A tyrosine sits in a loop of our target, with a leucine on one side and an aspartate on the other: an aromatic ring between a greasy side chain and a negative charge. The target is a carboxypeptidase regulatory-like domain-containing protein from Myxococcota, possibly just one domain of it, and our binder is a nanobody. Every structure and outcome I describe is computed; none has been measured.

Here is the target: MMTRWMLLILLAACGATPSPTTTPTPTPIPTQPGYLSADGTRVNAERVYVGDCAPAGSRGGCHEITLRPDGTYRNFLYDAAITGTYTIAGTTVTLTGDDPAMSEQLTLSPDGEKLGTLTLKHTAPE

And here is the starting nanobody: DVQLQESGGGLVQAGGSLRLSCAASGSITSLIFVGWWRQAPGKEREFVARILKNRPPVLADSVKGRFTISIDSAENTLALQMNRLKPEDTAVYYCFAYRSNDYWGQGTQVTVSS

This is the structural model for those sequences.
């Protein structure tokens, strides 16, 4: 006649982990910084990054890179504009120029305050 | 990091010529934008000339016809040929380059005596 060993097996079966009866954990949506689009590939509003101006008293203004929510960019180098499209992957911003020879990659700081050596311009609302 | 070093500045009589050179620590033909600015004492720094990669040079109106900007790939230098120099050309001349970062040289003095 059957031994009491089946009671021990039942306890072990309870320990075999239900494949977690997990409440569906909300799918971890990649958490994106608040300035990025939901998929993290673009900025969600226009951002202007400003480099050093030519030394004090200069005409020609400053070096500026503009990223737009429509996926376009402008890199303004004093008197010359480079335009094209961009994508963001983590901390890498790939600028694809309309002229491919102008294409480059820049590092976006984790807080979004720097693009390469350029610093985000904080413009007060008008 | 690209380092830029200017050379060829000095004292020259009005009507004379000088050739400035800017040596780059990396390949100059890989740069997107290279150029020259100048600053006279008590004046704003002003644009002189630049080359955008694969594009014709652009020069300031004040130097067109007298100055020529070029890249010497063999020497890995940016050059500024300055002809028919005037006292008004007296300034510190700065080399500039861009690829991913802005790079400035320390400048070279050009003095044009009347």
């Amino acid at each position: 006649m059957m031994t009491r060993w089946m009671l021990l097996i039942l306890l072990a079966a309870c320990g075999a982990t239900p494949s977690p009866t997990t409440t569906p954990t909300p799918t971890p949506i990649p958490t994106q910084p608040g300035y990025l689009s939901a998929d993290g590939t673009r900025v969600n509003a226009e951002r202007v990054y400003v480099g050093d101006c030519a030394p004090a008293g200069s005409r020609g203004g400053c070096h500026e890179i503009t990223l737009r929510p429509d996926g376009t960019y402008r890199n303004f180098l004093y008197d010359a504009a480079i335009t094209g499209t961009y994508t963001i992957a983590g901390t890498t911003v790939t600028l694809t120029g309309d002229d491919p020879a102008m294409s480059e990659q820049l590092t976006l700081s984790p807080d979004g305050e720097k693009l390469g050596t350029l610093t985000l311009k904080h413009t007060a609302p008008e | 990091d690209v380092q830029l070093q200017e050379s060829g500045g000095g004292l020259v009589q009005a009507g004379g010529s000088l050739r400035l050179s800017c040596a780059a620590s990396g390949s100059i033909t890989s740069l997107i934008f290279v150029g020259w600015w100048r600053q006279a004492p008590g004046k704003e720094r002003e644009f002189v000339a630049r080359i955008l990669k694969n594009r014709p040079p652009v020069l300031a109106d004040s130097v067109k016809g007298r100055f020529t900007i070029s890249i010497d790939s063999a020497e890995n230098t940016l050059a500024l040929q300055m002809n028919r120099l005037k006292p008004e050309d007296t300034a510190v001349y700065y080399c500039f380059a861009y690829r991913s970062n802005d790079y400035w040289g320390q400048g070279t003095q050009v003095t044009v005596s009347s």

I number each chain sequentially, without an antibody scheme. That target tyrosine is Tyr78, and the binder's Trp37 and Phe96 rest against it. The binder's CDR2 loop faces the target's Asp79, Asp99 and Met102, while CDR1 and CDR3 both reach the target's Leu77 and Glu104. Each candidate is made from the best design so far, the incumbent, and compared with it.

We begin with Arg55Lys, in CDR2, which makes for an essentially unchanged binder in the prediction. The arginine forms a salt bridge with the target's Asp99. Lysine keeps that bridge and also leans on the target's Met102, so either positive side chain seems to serve. The starting design remains the incumbent.

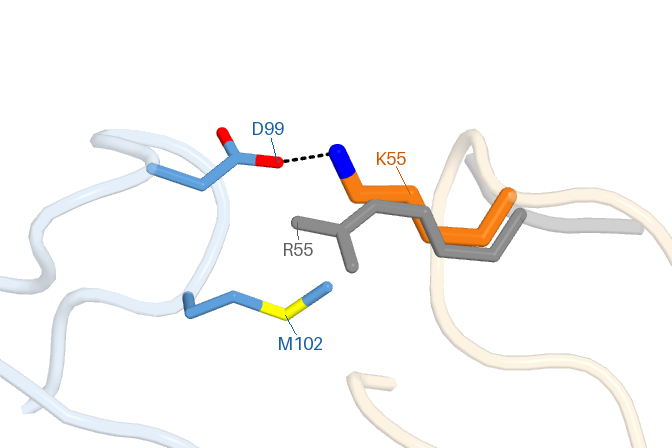
Arg55Lys beside the target's Asp99 and Met102, with the old side chain in gray, the new one in orange and target residues in blue. The close-ups each come from a single predicted structure, whose polar contacts are dashed; a bond that most other predictions lack is treated as absent in the text.

Next come Phe33Trp in CDR1 and Ser100Phe in CDR3. According to the prediction, they make the binder worse at holding the target. Tryptophan stays on the target's Leu77, trading contact with Ala80 for a hydrogen bond to Asp79. Phe100 keeps the backbone hydrogen bond to the target's Glu104 and lies against that residue, but loses serine's bond to the Gln105 backbone. Either enlargement could be responsible, and we keep neither.

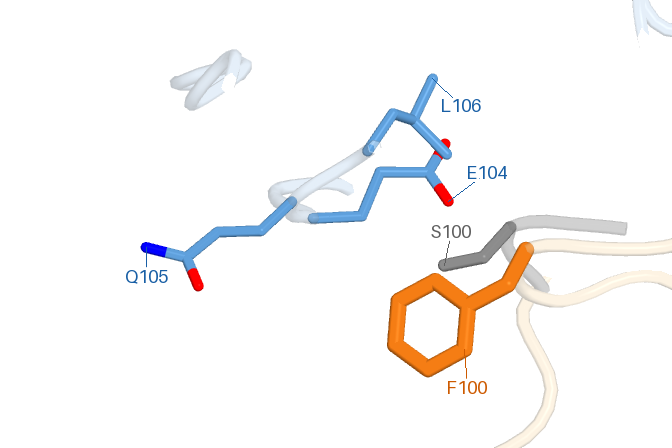
Ser100Phe, with the target's Glu104, Gln105 and Leu106.

With Leu52Val, Phe96Pro and Tyr98Phe present, the binder's hold is expected to loosen. In CDR2, leucine nestles against the target's Ala80, Ile82 and Met102, a hydrophobic patch that the shorter valine only grazes. In CDR3, proline gives up the target's Tyr78, and Phe98 moves onto that ring, abandoning tyrosine's place among the target's His63, Asn75, Leu77 and Glu104. Too much changes here to blame one mutation.

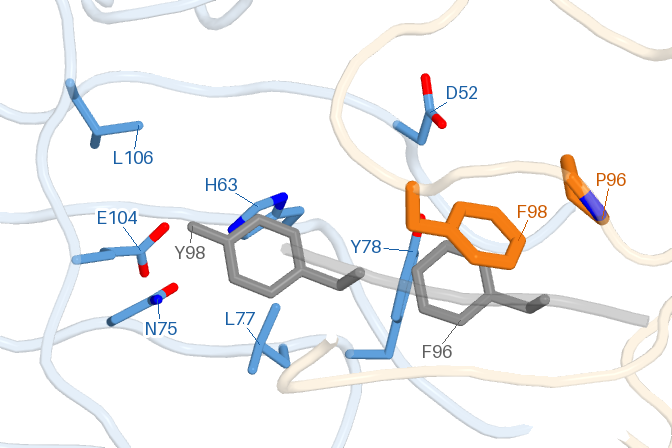
Tyr98Phe and Phe96Pro, with target residues including His63, Leu77, Tyr78 and Glu104.

Taking the incumbent as the baseline, Lys53His in CDR2 leaves predicted affinity about level. Lysine touches the target's Ala101 and Met102, both in a helix, while histidine retains only Ala101. This position's contact with the methionine appears dispensable, but the incumbent stays.

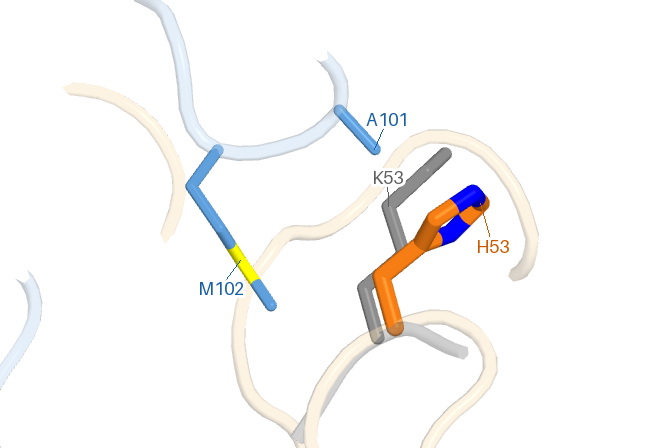
Lys53His, with the target's Ala101 and Met102.

Arg50Gln together with Tyr98Leu makes for a far worse predicted binder. Glutamine removes the CDR2 charge that pairs with the target's Asp79, and leucine removes both ring and hydroxyl from binder position 98. The nanobody cannot be placed on the target with any confidence, so I have no new contacts to describe.

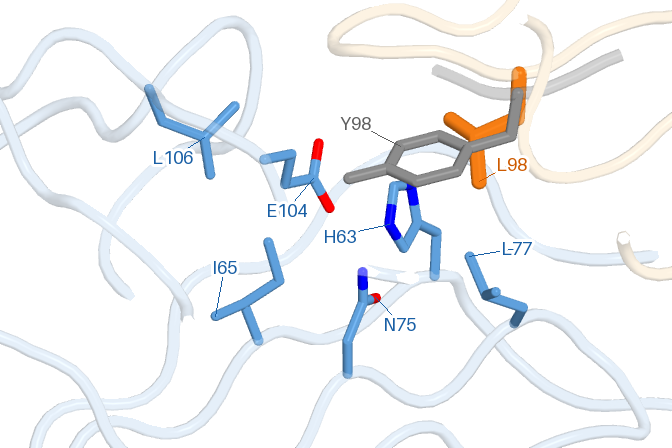
Tyr98Leu, with target residues including His63, Asn75, Leu77 and Glu104.

What about Tyr98Leu alone? By the prediction, it leaves the binder far worse at holding the target. Leucine still touches the target's His63 and Leu77, but it loses contact with Glu104 and cannot make tyrosine's hydrogen bonds to Asn75 and Glu104. The binder's Leu52 and Lys53 lose packing too. Hydrophobic contact alone is apparently not enough here.

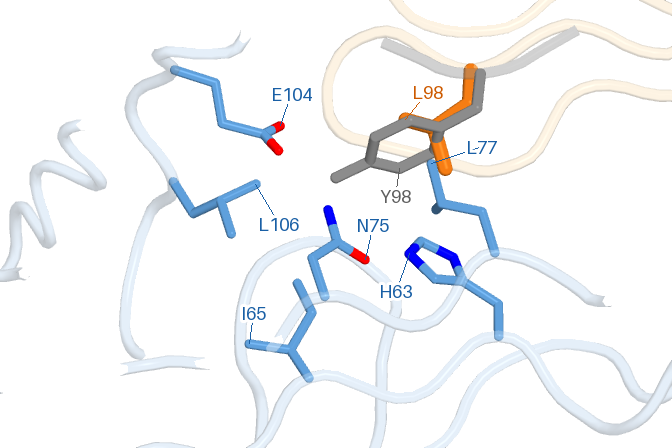
Tyr98Leu among the target's His63, Ile65, Asn75, Leu77, Glu104 and Leu106.

With Leu31Met in CDR1, the modelled hold tightens. Neither side chain makes lasting contact with the target. Elsewhere, the binder's Arg99 gains a hydrogen bond to the backbone of the target's Ala101, but the contacts don't show why methionine should help. We carry Met31 forward in a new incumbent.

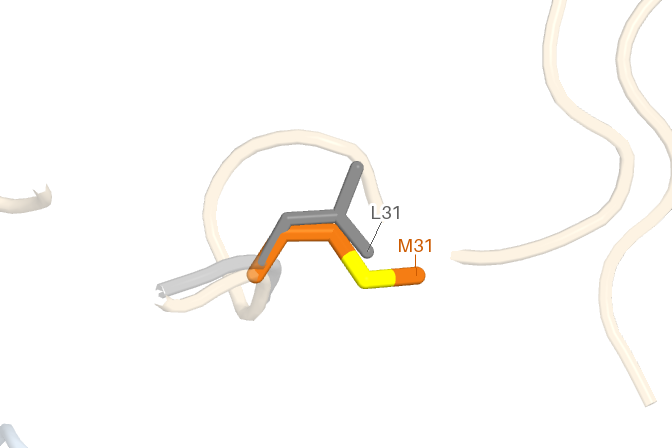
Leu31Met, with no target residue near enough to draw.

Relative to that incumbent, Phe96Ser and Asp102Glu, both in CDR3, keep computed affinity near baseline. Serine loses the packing against the target's Tyr78. Glutamate, like the aspartate before it, sits near the target's negatively charged Asp52, but it adds hydrogen bonds to the target's His63 and Tyr78. A loss and a gain may be cancelling. Neither mutation is kept.

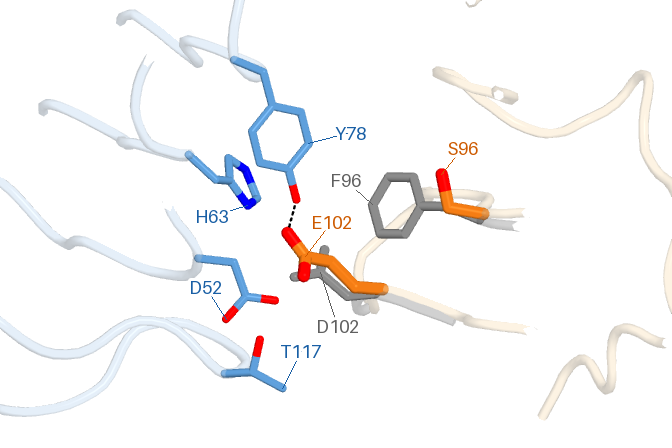
Asp102Glu and Phe96Ser, with the target's Asp52, His63, Tyr78 and Thr117.

Phe33Tyr with Tyr98Arg is predicted to give a far worse binder. Tyr33 keeps the target's Leu77 and adds Tyr78. Arg98 stays on the target's His63 and forms a salt bridge with Glu104, yet loses the Leu77 packing and the hydrogen bond to Asn75. The binder's Lys53 also comes off the target's helix. The new charge pair apparently cannot cover those losses.

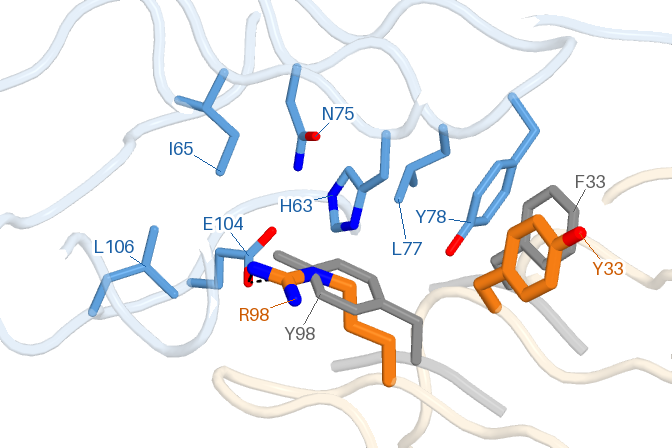
Tyr98Arg and Phe33Tyr, with target residues including Asn75, Leu77, Tyr78 and Glu104.

Now take Phe33Met and Arg55Lys. The prediction has them making the binder better at holding the target. Methionine lies against the target's Leu77 as phenylalanine does, and lysine preserves the salt bridge to the target's Asp99. Since Arg55Lys alone is neutral in the starting design, a better fit by the flexible methionine is plausible, though Phe33Met is not tested alone and the contacts show no clear gain. Both mutations enter the incumbent.

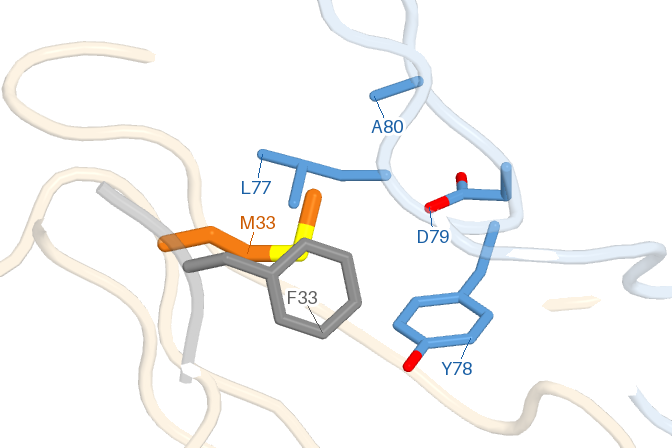
Phe33Met, with the target's Leu77, Tyr78, Asp79 and Ala80.

Put in Tyr98Phe by itself, and the hold is expected to loosen sharply. The ring still sits against the target's His63, Leu77 and Glu104. All the side chain loses is its hydroxyl, and with it the hydrogen bonds to the target's Asn75 and Glu104. Contacts gained elsewhere do not compensate. So small a change is good evidence that those bonds matter.

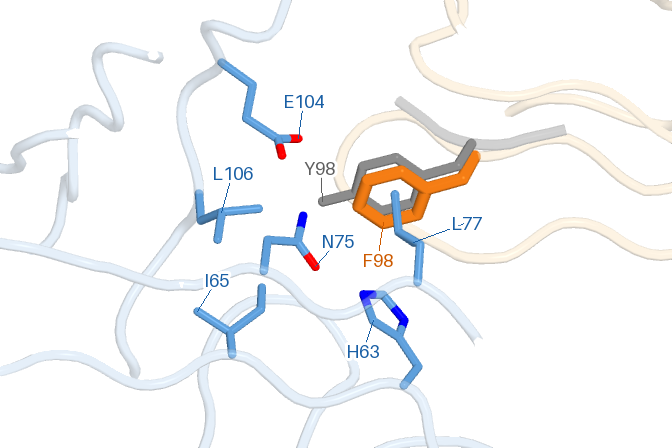
Tyr98Phe, with target residues including His63, Asn75, Leu77 and Glu104.

Compared with the incumbent, Ile32Ala in CDR1 lowers predicted affinity. Isoleucine rests on the target's Met102 and Glu104, whereas alanine just brushes the methionine. A lone methyl group is probably too small to fill that space, and Ile32 stays.

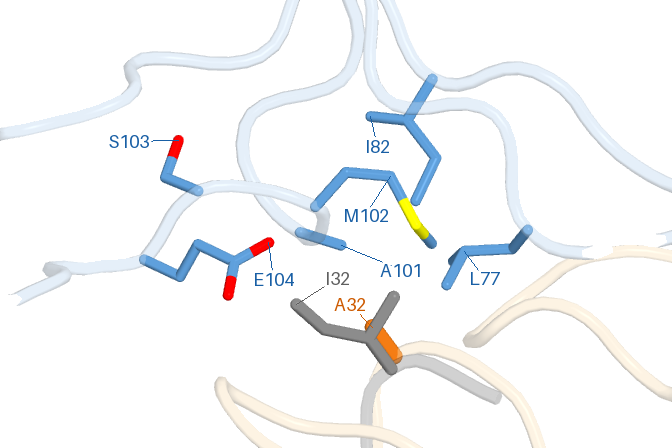
Ile32Ala, with target residues including Leu77, Ile82, Met102 and Glu104.

The candidate carrying Tyr98Arg and Ser100Thr is, by computation, a far worse binder. This time arginine touches both His63 and Leu77 on the target and pairs with Glu104, but the bond to Asn75 is still missing. Threonine only skims the target's strand, losing serine's hydrogen bonds to Glu104 and Gln105. We cannot divide the blame, but again a salt bridge fails to rescue the candidate.

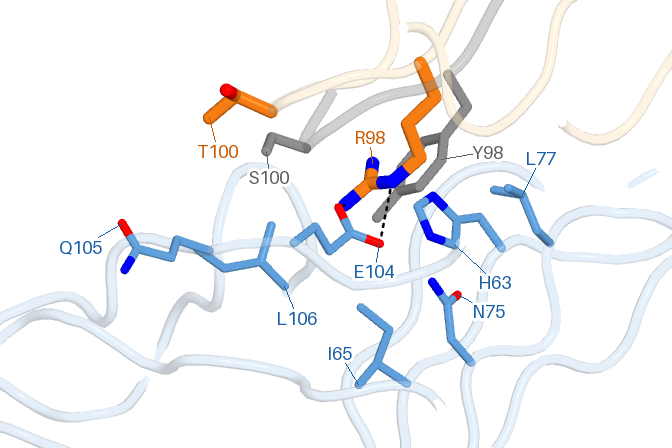
Tyr98Arg and Ser100Thr, with target residues including Asn75, Glu104, Gln105 and Leu106.

According to the prediction, Leu52Arg in CDR2 makes the binder worse at gripping the target. Leucine's contact with the target's Ala80 gives way to a hydrogen bond to the Ala81 backbone and contact with Met102. My inference is that a charge in this hydrophobic patch costs more than the new bond returns.

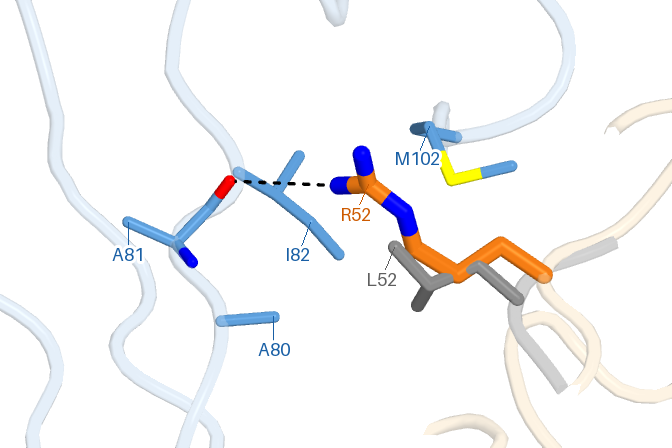
Leu52Arg, with the target's Ala80, Ala81, Ile82 and Met102.

Provided Thr29Ser, Val58Thr and Ser100Lys are present, the hold is predicted to tighten. Binder position 29, in CDR1, has no stable contact before or after, and position 58, in CDR2, loses a glancing touch on the target's Asp79. Lys100 keeps the backbone bond to the target's Glu104 and swaps the Gln105 bond for packing against Leu106. The framework also engages: the binder's Glu44 meets the target's Arg59, and the binder's Arg45 bonds to the target's backbone at Ala54 and Gly61. All three mutations go forward.

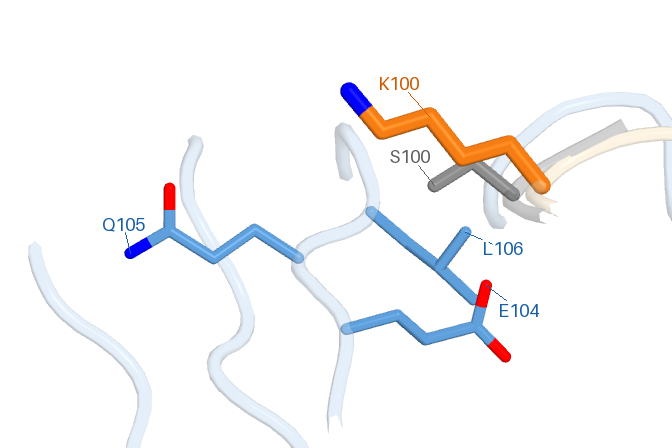
Ser100Lys, with the target's Glu104, Gln105 and Leu106.

From this new baseline, the reversal Lys100Ser lowers computed affinity. Serine recovers its bond to the target's Gln105 but loses Leu106, and the binder's Arg45 lets go of the target's Ala54, Gly61 and Tyr78. This isolates a contribution from lysine, which we keep. Its long, flexible chain may lie against the leucine in a way that serine, threonine and phenylalanine do not.

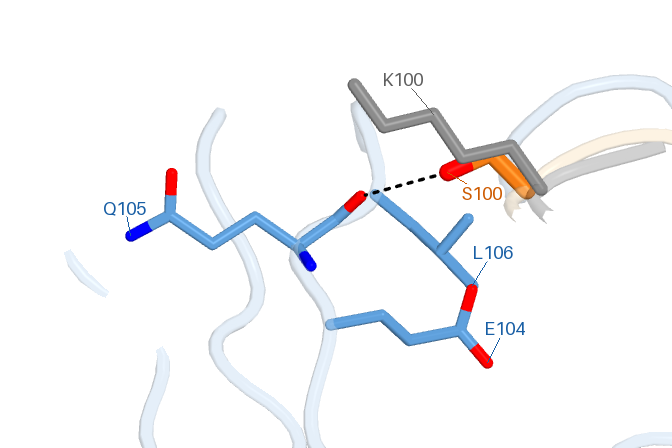
Lys100Ser, with the target's Glu104, Gln105 and Leu106.

Arg50Asn, Phe96Leu and Tyr98Phe together make for a far worse modelled binder. Asparagine loses the salt bridge to the target's Asp79 and scarcely reaches the surface. Leu96 maintains contact with the target's Tyr78, while Phe98 again lacks the bonds to the target's Asn75 and Glu104. That missing hydroxyl could explain the result by itself, so we learn little about the other mutations.

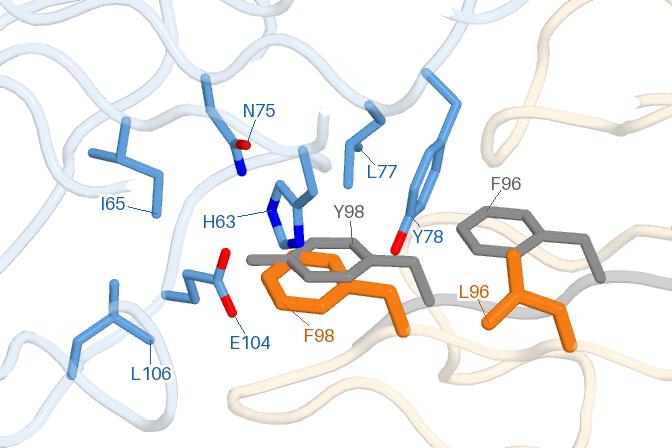
Tyr98Phe and Phe96Leu, with target residues including Asn75, Leu77, Tyr78 and Glu104.

In the prediction, Asp102Arg in CDR3 leaves the binder less able to hold the target. In this incumbent, aspartate both touches and hydrogen-bonds to the target's His63 and Tyr78. Arginine does the same and adds a salt bridge to the target's Asp52, so local contacts don't explain the decline. The cost may lie in the framework, where the binder's Glu44 loses its packing and Arg45 loses hydrogen bonds to the target's backbone.

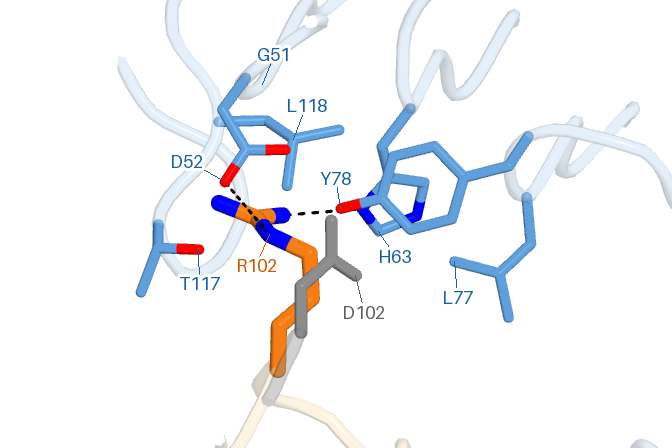
Asp102Arg, with target residues including Asp52, His63 and Tyr78.

With Lys55Arg and Tyr98His in place, the hold is expected to loosen. Arginine preserves the bridge to the target's Asp99. Histidine keeps the target's Leu77 and a hydrogen bond to Glu104, but loses His63 and Asn75, and some framework contacts slip too. Given the earlier neutral swap at position 55, histidine is the likelier cause: a polar ring doing only part of tyrosine's job. The incumbent stands.

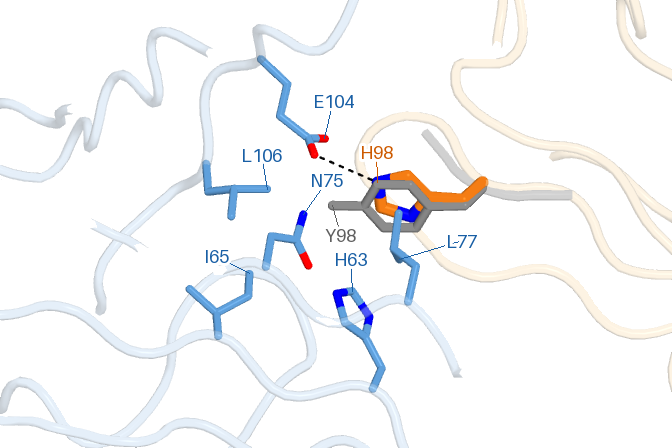
Tyr98His, with target residues including His63, Asn75, Leu77 and Glu104.

Our best design overall therefore carries Thr29Ser, Leu31Met, Phe33Met, Arg55Lys, Val58Thr and Ser100Lys. It is predicted to be a far better binder than the start, and its interface is modelled with confidence.

Here is its sequence: DVQLQESGGGLVQAGGSLRLSCAASGSISSMIMVGWWRQAPGKEREFVARILKNKPPTLADSVKGRFTISIDSAENTLALQMNRLKPEDTAVYYCFAYRKNDYWGQGTQVTVSS

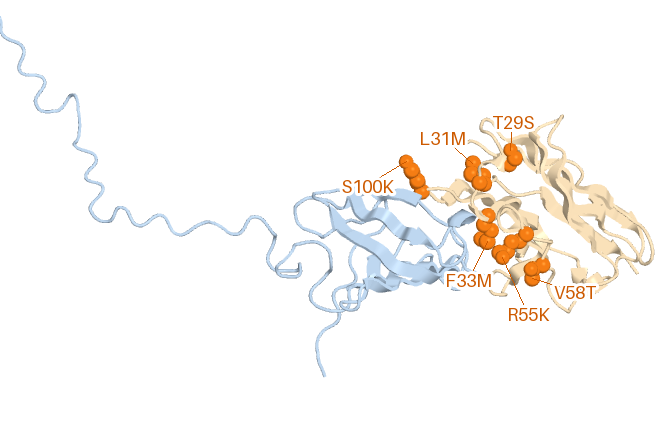
The whole final complex, with the target in pale blue, the binder in pale orange and side chains that differ from the start as orange spheres.

So what does this target want? Above all, the predictions favor tyrosine at binder position 98, its ring against the target's His63 and Leu77 and its hydroxyl bonded to Asn75 and Glu104. They favor lysine at 100, alongside the target's Leu106, and substantial hydrophobic side chains facing the target's Leu77 and Met102: the binder's Ile32, Met33 and Leu52. Methionine at binder position 31 helps for reasons the contacts leave open.

The favored design also meets the target's Asp79 with Arg50, whose contribution is never isolated, and the target's Asp99 with a positive charge at 55. It surrounds the target's Tyr78 with the binder's Trp37, Arg45, Phe96, Asp102 and Trp104. The predictions argue against shrinking binder position 32, against arginine at 52 or 102 however attractive its new bonds look, and most strongly against replacing Tyr98, even with a ring that lacks only the hydroxyl.